# Side-chain replacements in a minibinder against HypA

The target is the hydrogenase maturation factor HypA from a Calditrichota bacterium, a member of a family that helps deliver nickel to hydrogenases. The site comprises one face of a helix and a neighbouring strand near the C-terminus. Every structure and binding outcome described here comes from computational prediction, not from measurement.

Target sequence: MHEMSIAMNILDIVERTAQVNGAAAVKDIFIDVGALAGVMIPSLEFGLEVAKRNTRARLAAIHIREIEGRGRCPTCGGTFPMGFYIEPCPQCEDSYLSMTSGNELRVREIEVEKN

Starting binder, 74 residues: QALASRRGFNAELFLRLLADDDGDDDDDDDEIEYDIEFWEDPDDPNIYYNRIDYRRTRPDGTTIELNLLVRIRQ

Folding the sequences together gives this model.
């Protein structure tokens, strides 16, 4: 469902990138997932194992790195861990954090072989 | 960019595949920026890298980005 669609999009990127580089196989796929991105990592891992079948990446190792949610307060300028998409500044009563990390969903790196 | 051609990288195919996300093509309105770099591993002649940085900005300000490192073993 949601994670399966994400997995299919990731493999489309990986397959097209491998193709334009003339690669015979993809060995490793490195993915960044933000803690606030609304993605269940185990579900994404399952979806990726399914989506990579019958591609150049069928034997690829999947490496997922979770990126901590962090935000900056526009009032005090401080940066803080951010556990929710809407979160008040821990130091300012009427301010809310502006997310600076934690919404990532991307392929960061792949390793491929040409032979 | 000469290294990219000699390594068989197909920039035209790559750009075409990235443009294929919706099938709706108003090229004159989208802003596309990209940079494609290749370099060889300084210690291993069988390894080289392709750095792909791509951004497509639609007229409403929404963006599609790809920032990808490809490590290539020959």
């Amino acid at each position: 469902m949601h994670e399966m669609s994400i997995a299919m999009n990731i493999l489309d990127i990986v397959e097209r990138t491998a193709q334009v580089n003339g690669a015979a196989a993809v060995k490793d796929i490195f993915i960044d997932v933000g803690a606030l991105a609304g993605v269940m990592i185990p579900s994404l891992e399952f979806g990726l194992e399914v989506a990579k079948r019958n591609t150049r990446a069928r034997l690829a190792a999947i490496h997922i790195r979770e990126i901590e949610g962090r935000g900056r307060c526009p009032t005090c300028g401080g940066t803080f861990p951010m556990g929710f998409y809407i979160e008040p500044c821990p130091q300012c009563e009427d301010s809310y954090l502006s997310m600076t990390s934690g919404n990532e969903l991307r392929v960061r790196e792949i390793e491929v072989e040409k032979n | 960019q000469a290294l990219a051609s000699r390594r068989g990288f197909n920039a035209e195919l790559f750009l075409r595949l990235l443009a294929d996300d919706d099938g709706d093509d108003d090229d004159d309105d989208d802003e596309i920026e990209y940079d494609i770099e290749f370099w060889e591993d300084p210690d291993d002649p069988n390894i080289y890298y392709n750095r792909i940085d791509y951004r497509r900005t639609r007229p409403d300000g929404t963006t599609i980005e790809l920032n990808l490192l490809v490590r290539i073993r020959q």

In the starting model, the binder's third strand pairs with the target strand through backbone hydrogen bonds from Leu69, Arg71 and Arg73. Its second helix and the preceding loop lie against the target helix, from target Arg16 to Asn21. Each step makes replacements in the best binder so far, called the reference, and is compared with it. Residues belong to the binder unless identified as the target's.

## 1. Positions 14 and 73

With Phe14 to Tyr and Arg73 to Glu, the design scores far below the reference. It has no reliable pose on the target. In the reference, Phe14 rests on target Val20 and Arg73 forms a salt bridge with target Glu111. Reversing that charge probably introduces repulsion, although the added hydroxyl at position 14 may also contribute.

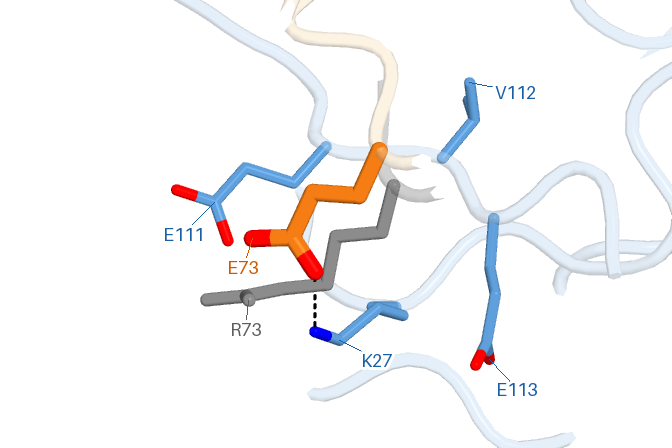
Arg73 to Glu near target Lys27 and Glu111, with the old side chain in gray, the new one in orange and target residues in blue. Here and below, any dashes link polar atoms that lie close in one sampled model; the text goes by what most predictions agree on, which may be fewer bonds.

## 2. Positions 7, 38, 71 and 74

Arg7 to Lys, Phe38 to Arg, Arg71 to His and Gln74 to Ser make the modelled interaction much weaker. The binder cannot be placed with confidence. Phe38 and Gln74 only graze the target in the reference, whereas Arg7 has a backbone hydrogen bond with target Lys114 and Arg71 lies against target Glu111. A shorter, mostly neutral histidine may suit that acidic neighbour poorly, but its effect is not isolated.

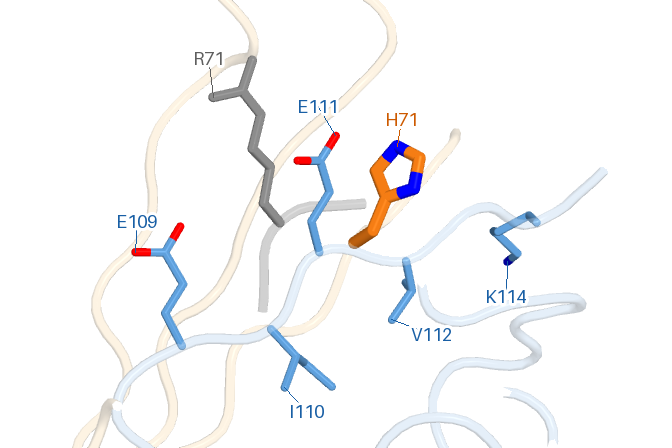
Arg71 to His, overlaid on the reference pose, beside target Glu109 and Glu111.

## 3. Positions 9, 17, 20 and 70

This step combines Phe9 to Asp, Leu17 to Ile, Asp20 to Asn and Val70 to Trp, and is far inferior by the score. No dependable complex emerges. Originally, Phe9 covers target Val20 and Asn21, Leu17 meets target Arg16, and Val70 fits against target Ile110 and Val112. Aspartate plausibly spoils a nonpolar contact, while tryptophan may crowd the paired strands.

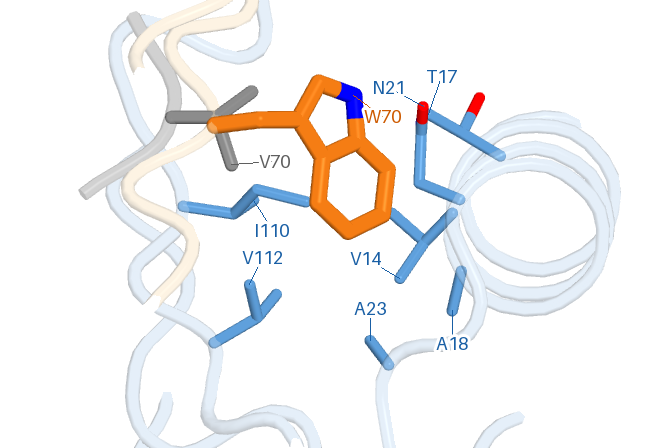
Val70 to Trp among target Thr17, Asn21, Ile110 and Val112.

## 4. Positions 7, 14, 20 and 67

Together, Arg7 to Asp, Phe14 to Leu, Asp20 to Gln and Asn67 to Val are expected to reduce affinity greatly. The binding mode becomes uncertain. Asp20 and Asn67 have little or no target contact in the reference, while Arg7 engages target Lys114 and Phe14 touches target Val20. These contacts do not reveal the cause of the loss.

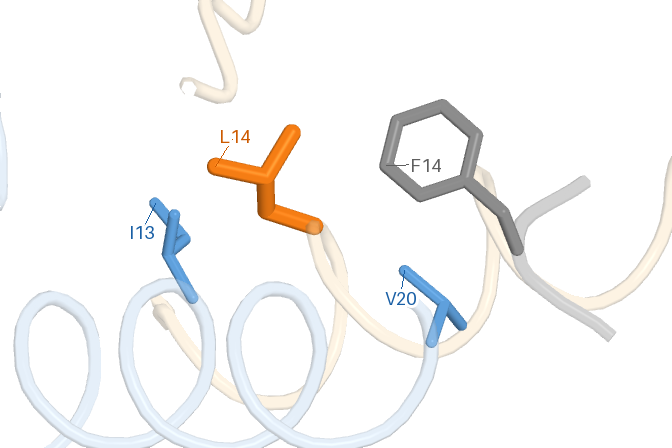
Phe14 to Leu, superimposed on the reference pose, with target Ile13 and Val20.

## 5. Positions 48 and 72

The modelled interaction gets weaker with Tyr48 to Leu and Ile72 to Leu. Tyr48 lies against target Lys114 and hydrogen-bonds to it, but the shorter, nonpolar Leu48 makes no lasting contact. Leu72 keeps the packing against target Val112 and Lys114 and adds target Glu113. Losing the tyrosine is therefore the likelier cause.

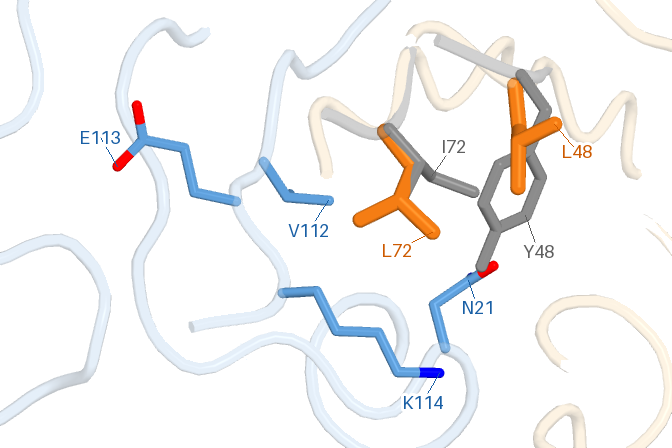
Tyr48 to Leu and Ile72 to Leu around target Val112, Glu113 and Lys114.

## 6. Positions 48 and 73

Tyr48 to Lys with Arg73 to Gln scores far below the reference. No trustworthy pose remains, so any explanation rests on the old contacts. Lysine would put a positive charge beside target Lys114, and neutral glutamine cannot reproduce the salt bridge to target Glu111.

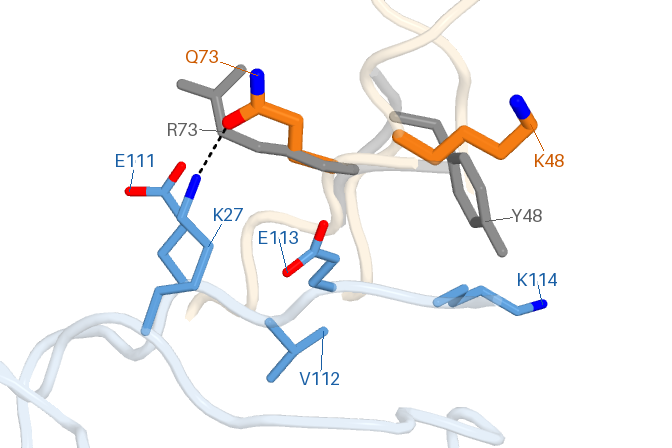
Tyr48 to Lys and Arg73 to Gln with target Glu111 and Lys114.

## 7. Positions 17 and 20

Leu17 to Met and Asp20 to Glu leave the score essentially unchanged, and neither is retained. Methionine preserves both the backbone hydrogen bond and the packing with target Arg16. Glu20, like the aspartate, has no stable partner on the target. Similar chemistry and matching contacts probably account for the tie.

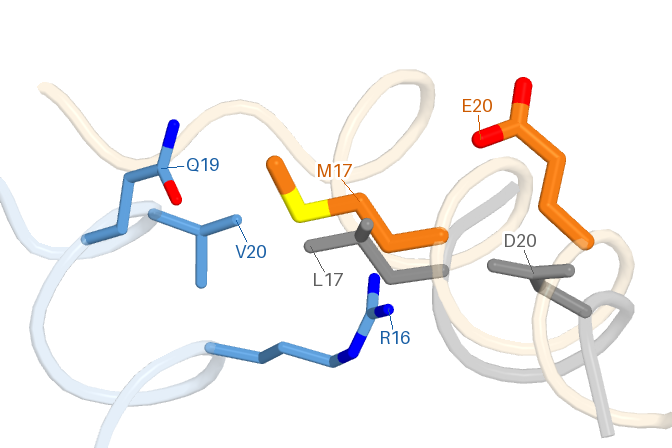
Leu17 to Met and Asp20 to Glu near target Arg16, Gln19 and Val20.

## 8. Positions 14 and 72

The variant carrying Phe14 to Met and Ile72 to Phe is far inferior by the score. Its placement is unresolved. In the reference, Ile72 sits against target Val112 and Lys114, where a rigid ring may be too bulky. Exchanging the ring beside target Val20 for a flexible methionine could also matter.

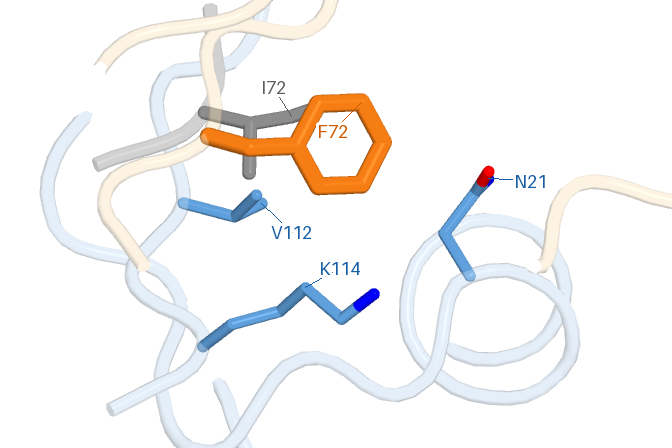
Ile72 to Phe beside target Asn21, Val112 and Lys114.

## 9. Positions 17 and 21

With Leu17 to Phe and Asp21 to Phe, the modelled interaction gets stronger, and this design becomes the reference. Phe17 still lies against target Arg16, though without the backbone hydrogen bond. Loop residue Asp21 has no persistent contact, whereas Phe21 reaches target Ile13. Elsewhere, Asn50 gains packing against target Asn21. Covering more nonpolar surface on the target helix is a plausible source of the gain, although the two replacements are not tested separately.

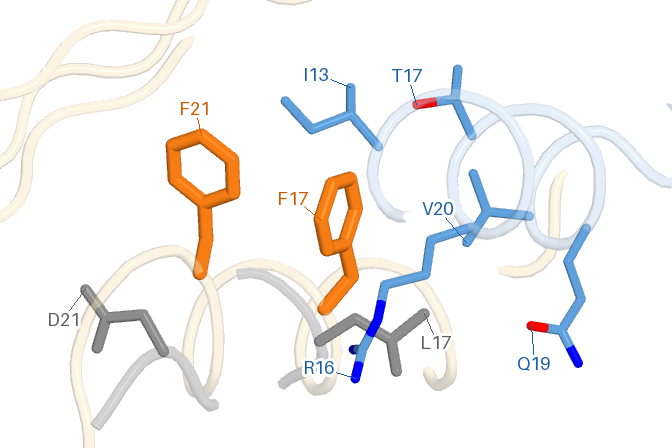
Leu17 to Phe and Asp21 to Phe with target Ile13, Arg16 and Val20.

## 10. Positions 7, 9, 14 and 68

Arg7 to Leu, Phe9 to Met, Phe14 to Leu and Leu68 to Met are jointly expected to reduce affinity. Positions 7 and 9 disengage from the target. Also lost are the backbone bond from Asn10 to target Val20, the contact of Leu13 with target Gln19, and a salt bridge that Asp20 makes with target Arg16 in the current reference. Leu14 still touches target Val20, and Met68 trades target Glu109 for Ile13. The pattern suggests a loosening around the loop before the binder's second helix.

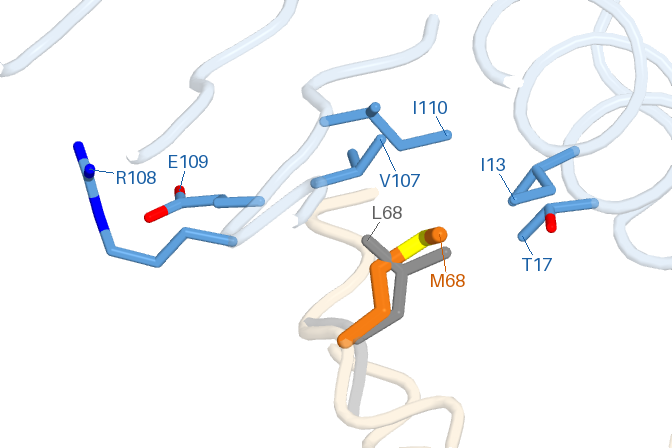
Leu68 to Met among target Ile13, Thr17, Val107 and Glu109.

## 11. Positions 8 and 71

After Gly8 to Leu and Arg71 to Glu, the design scores far below the reference. The prediction settles on no reliable arrangement. Arg71 forms a salt bridge with target Glu111 in the reference, so glutamate would probably be repelled. Gly8 only brushes the target, but leucine could restrict the shape of its loop.

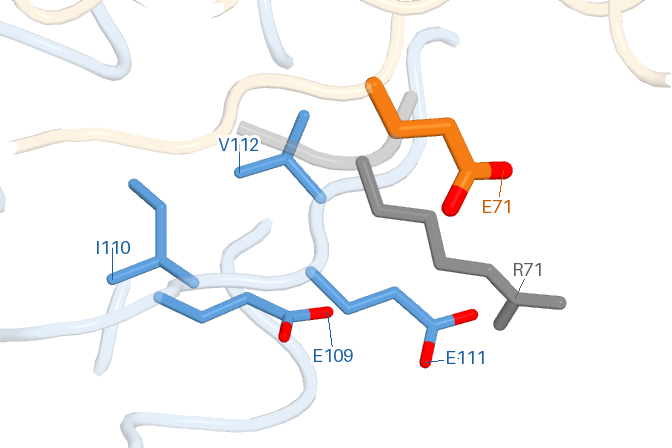
Arg71 to Glu, placed on the reference pose, near target Glu109 and Glu111.

## 12. Positions 70 and 71

The modelled interaction gets much weaker with Val70 to Lys and Arg71 to Tyr. The new contacts cannot be assigned with confidence. Lysine would bring a charge against the nonpolar target Ile110 and Val112, and tyrosine gives up the ion pair with target Glu111. Either could undermine the strand pairing.

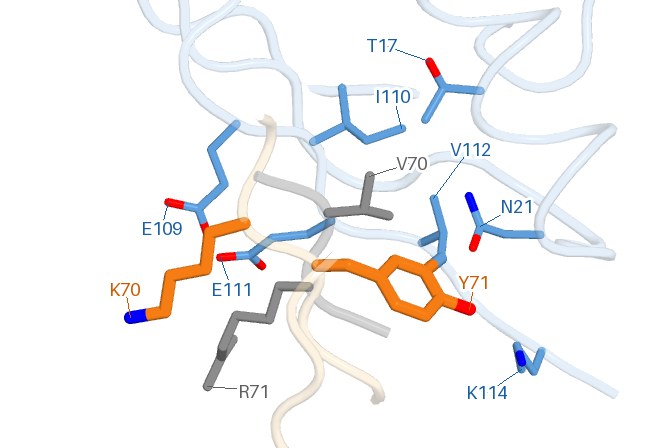
Val70 to Lys and Arg71 to Tyr with target Ile110, Glu111 and Val112.

## 13. Positions 7, 10, 23 and 64

This step combines Arg7 to Asn, Asn10 to Asp, Gly23 to Asp and Ile64 to Phe, and is superior by the score. All four are carried forward. Positions 7 and 10 keep their backbone hydrogen bonds with target Lys114 and Val20, respectively, while positions 23 and 64 remain without stable contacts.

The differences appear elsewhere. Phe14 gains target Arg16 and Thr17, and Phe17 gains target Asp12, while Leu13 leaves target Gln19 and Asp20 loses its salt bridge. The second helix may be settling differently, but the contacts do not show which replacement is responsible.

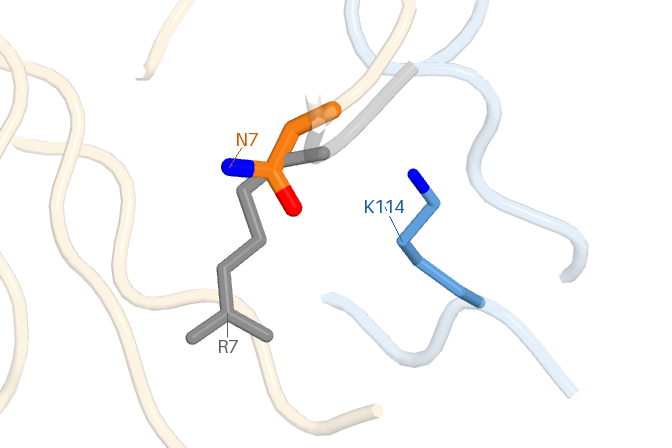
Arg7 to Asn beside target Lys114.

## 14. Positions 13 and 14

Leu13 to Ala with Phe14 to Leu is expected to enhance affinity, and the variant becomes the reference. Leu13 rests against target Val20, which Ala13 only skims. Leu14 keeps target Val20 but drops the ring's contacts with target Arg16 and Thr17. Reduced contact does not itself explain the gain, though smaller side chains might ease crowding between the helices. Leu14 also appears in the lower-scoring variants of steps 4 and 10, so the accompanying residues seem to matter.

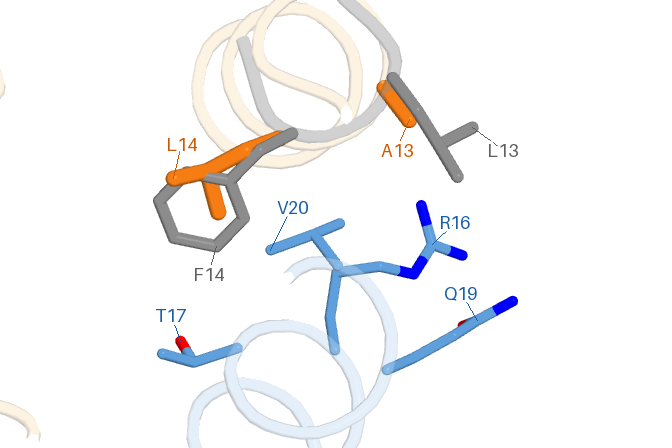
Leu13 to Ala and Phe14 to Leu facing target Arg16, Thr17 and Val20.

## 15. Positions 9 and 67

Phe9 to Thr and Asn67 to Asp give a design that is far inferior by the score. Thr9 stays against target Asn21 and adds a hydrogen bond to it, but loses target Val20. Position 67 remains in marginal contact with target Val107 and Arg108. The new bond may be poor compensation for nonpolar packing, although the added charge at position 67 could share the blame.

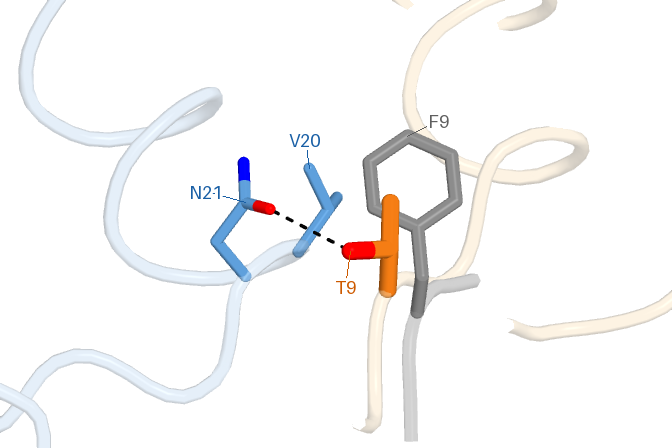
Phe9 to Thr beside target Val20 and Asn21.

## 16. Positions 9 and 72

With Phe9 to Leu and Ile72 to Gln, the modelled interaction gets much weaker. Leu9 retains target Val20 and Asn21. Gln72 keeps target Val112 but no longer lies against target Lys114, and Asn50 loses its hydrogen bond to target Asn21. A polar side chain at position 72 may disturb this cluster, though the smaller residue at position 9 cannot be cleared.

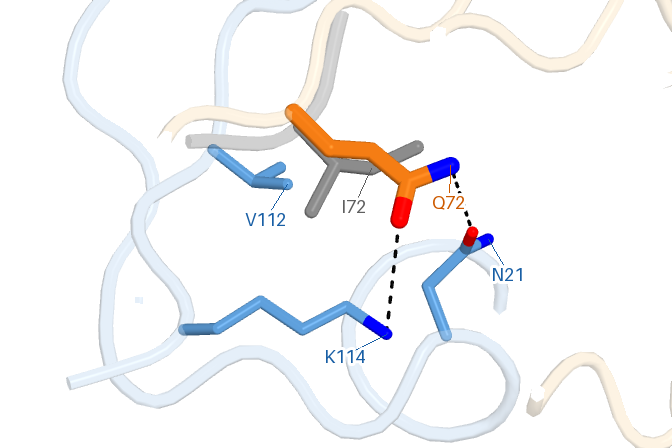
Ile72 to Gln with target Asn21, Val112 and Lys114.

## 17. Positions 9 and 68

Pairing Phe9 to Leu with Leu68 to Gly is expected to reduce affinity sharply. No credible binding mode is found. Leu68 spans the target's helix and strand in the reference, touching target Thr17, Val107 and Glu109. Glycine removes that bridge and probably destabilizes the binder strand, while Leu9 may again contribute.

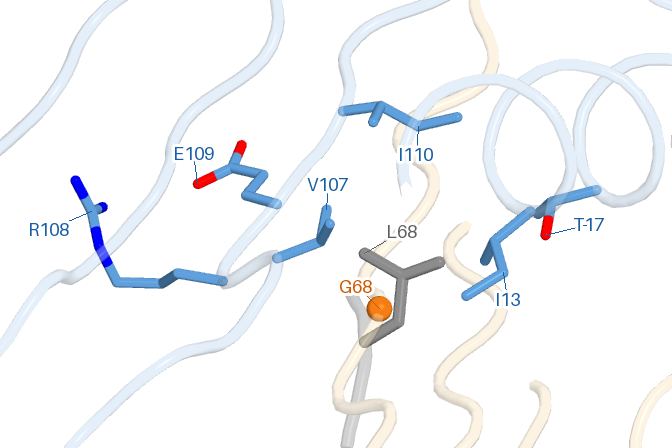
Leu68 to Gly near target Thr17, Val107 and Glu109.

## 18. Positions 9 and 71

The design with Phe9 to Ala and Arg71 to Gln scores below the reference. Alanine no longer holds target Val20 or Asn21, although Ile72 picks up the latter. Gln71 preserves the backbone bonds to target Ile110 and Val112 and still touches target Glu111, but without the salt bridge. The surviving strand pairing may limit the damage.

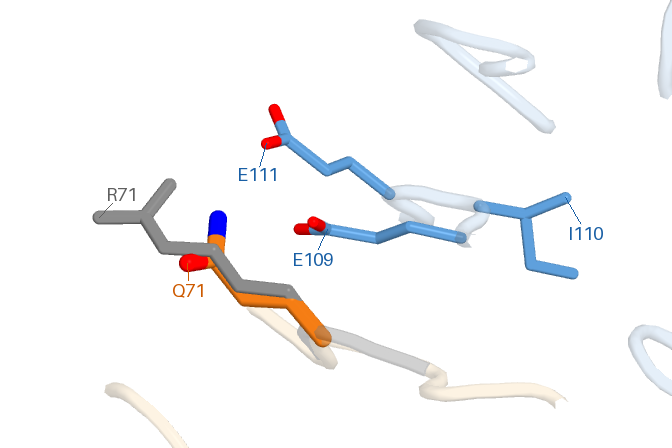
Arg71 to Gln beside target Glu109, Ile110 and Glu111.

## The resulting design and the preferences of the site

The best design is that of step 14, which scores far above the start. It carries Arg7 to Asn, Asn10 to Asp, Leu13 to Ala, Phe14 to Leu, Leu17 to Phe, Asp21 to Phe, Gly23 to Asp and Ile64 to Phe, and its interface is predicted with confidence.

Final binder: QALASRNGFDAEALLRFLADFDDDDDDDDDEIEYDIEFWEDPDDPNIYYNRIDYRRTRPDGTTFELNLLVRIRQ

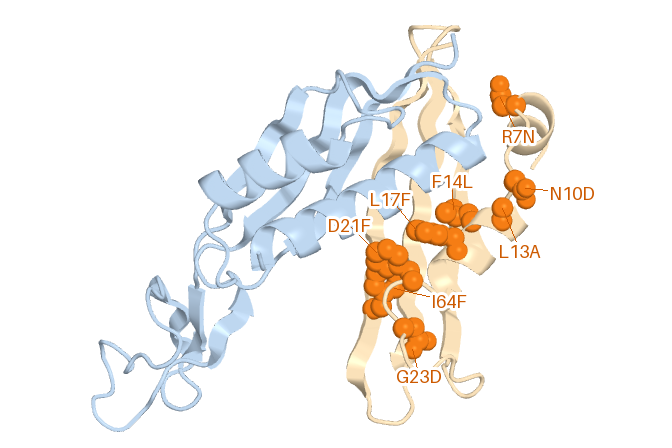
The final complex, with the target in pale blue, the binder in pale orange and side chains that differ from the start as orange spheres.

The predictions favor a binder strand whose backbone, at positions 69, 71 and 73, pairs with the target between Arg108 and Lys114. Aliphatic Leu68, Val70 and Ile72 supply the packing, and arginines at 71 and 73 suit the surroundings of target Glu111, although only Arg71 forms a salt bridge in the final model. Tyr48 against target Lys114 and Asn50 hydrogen-bonded to target Asn21 support this region.

Along the target helix, the predictions favor nonpolar cover: Phe9 over target Val20 and Asn21, Phe17 over target Asp12, Ile13 and Arg16, and Phe21 over target Asn9 and Ile13. With those rings present, the smaller pair Ala13 and Leu14 is preferred.

Because replacements always come in groups, what to avoid is inferred. The predictions disfavor designs that remove Phe9 or Tyr48, neutralize or reverse the charge at 71 or 73, strip the side chain from 68, or put aromatic or polar residues at 70 or 72.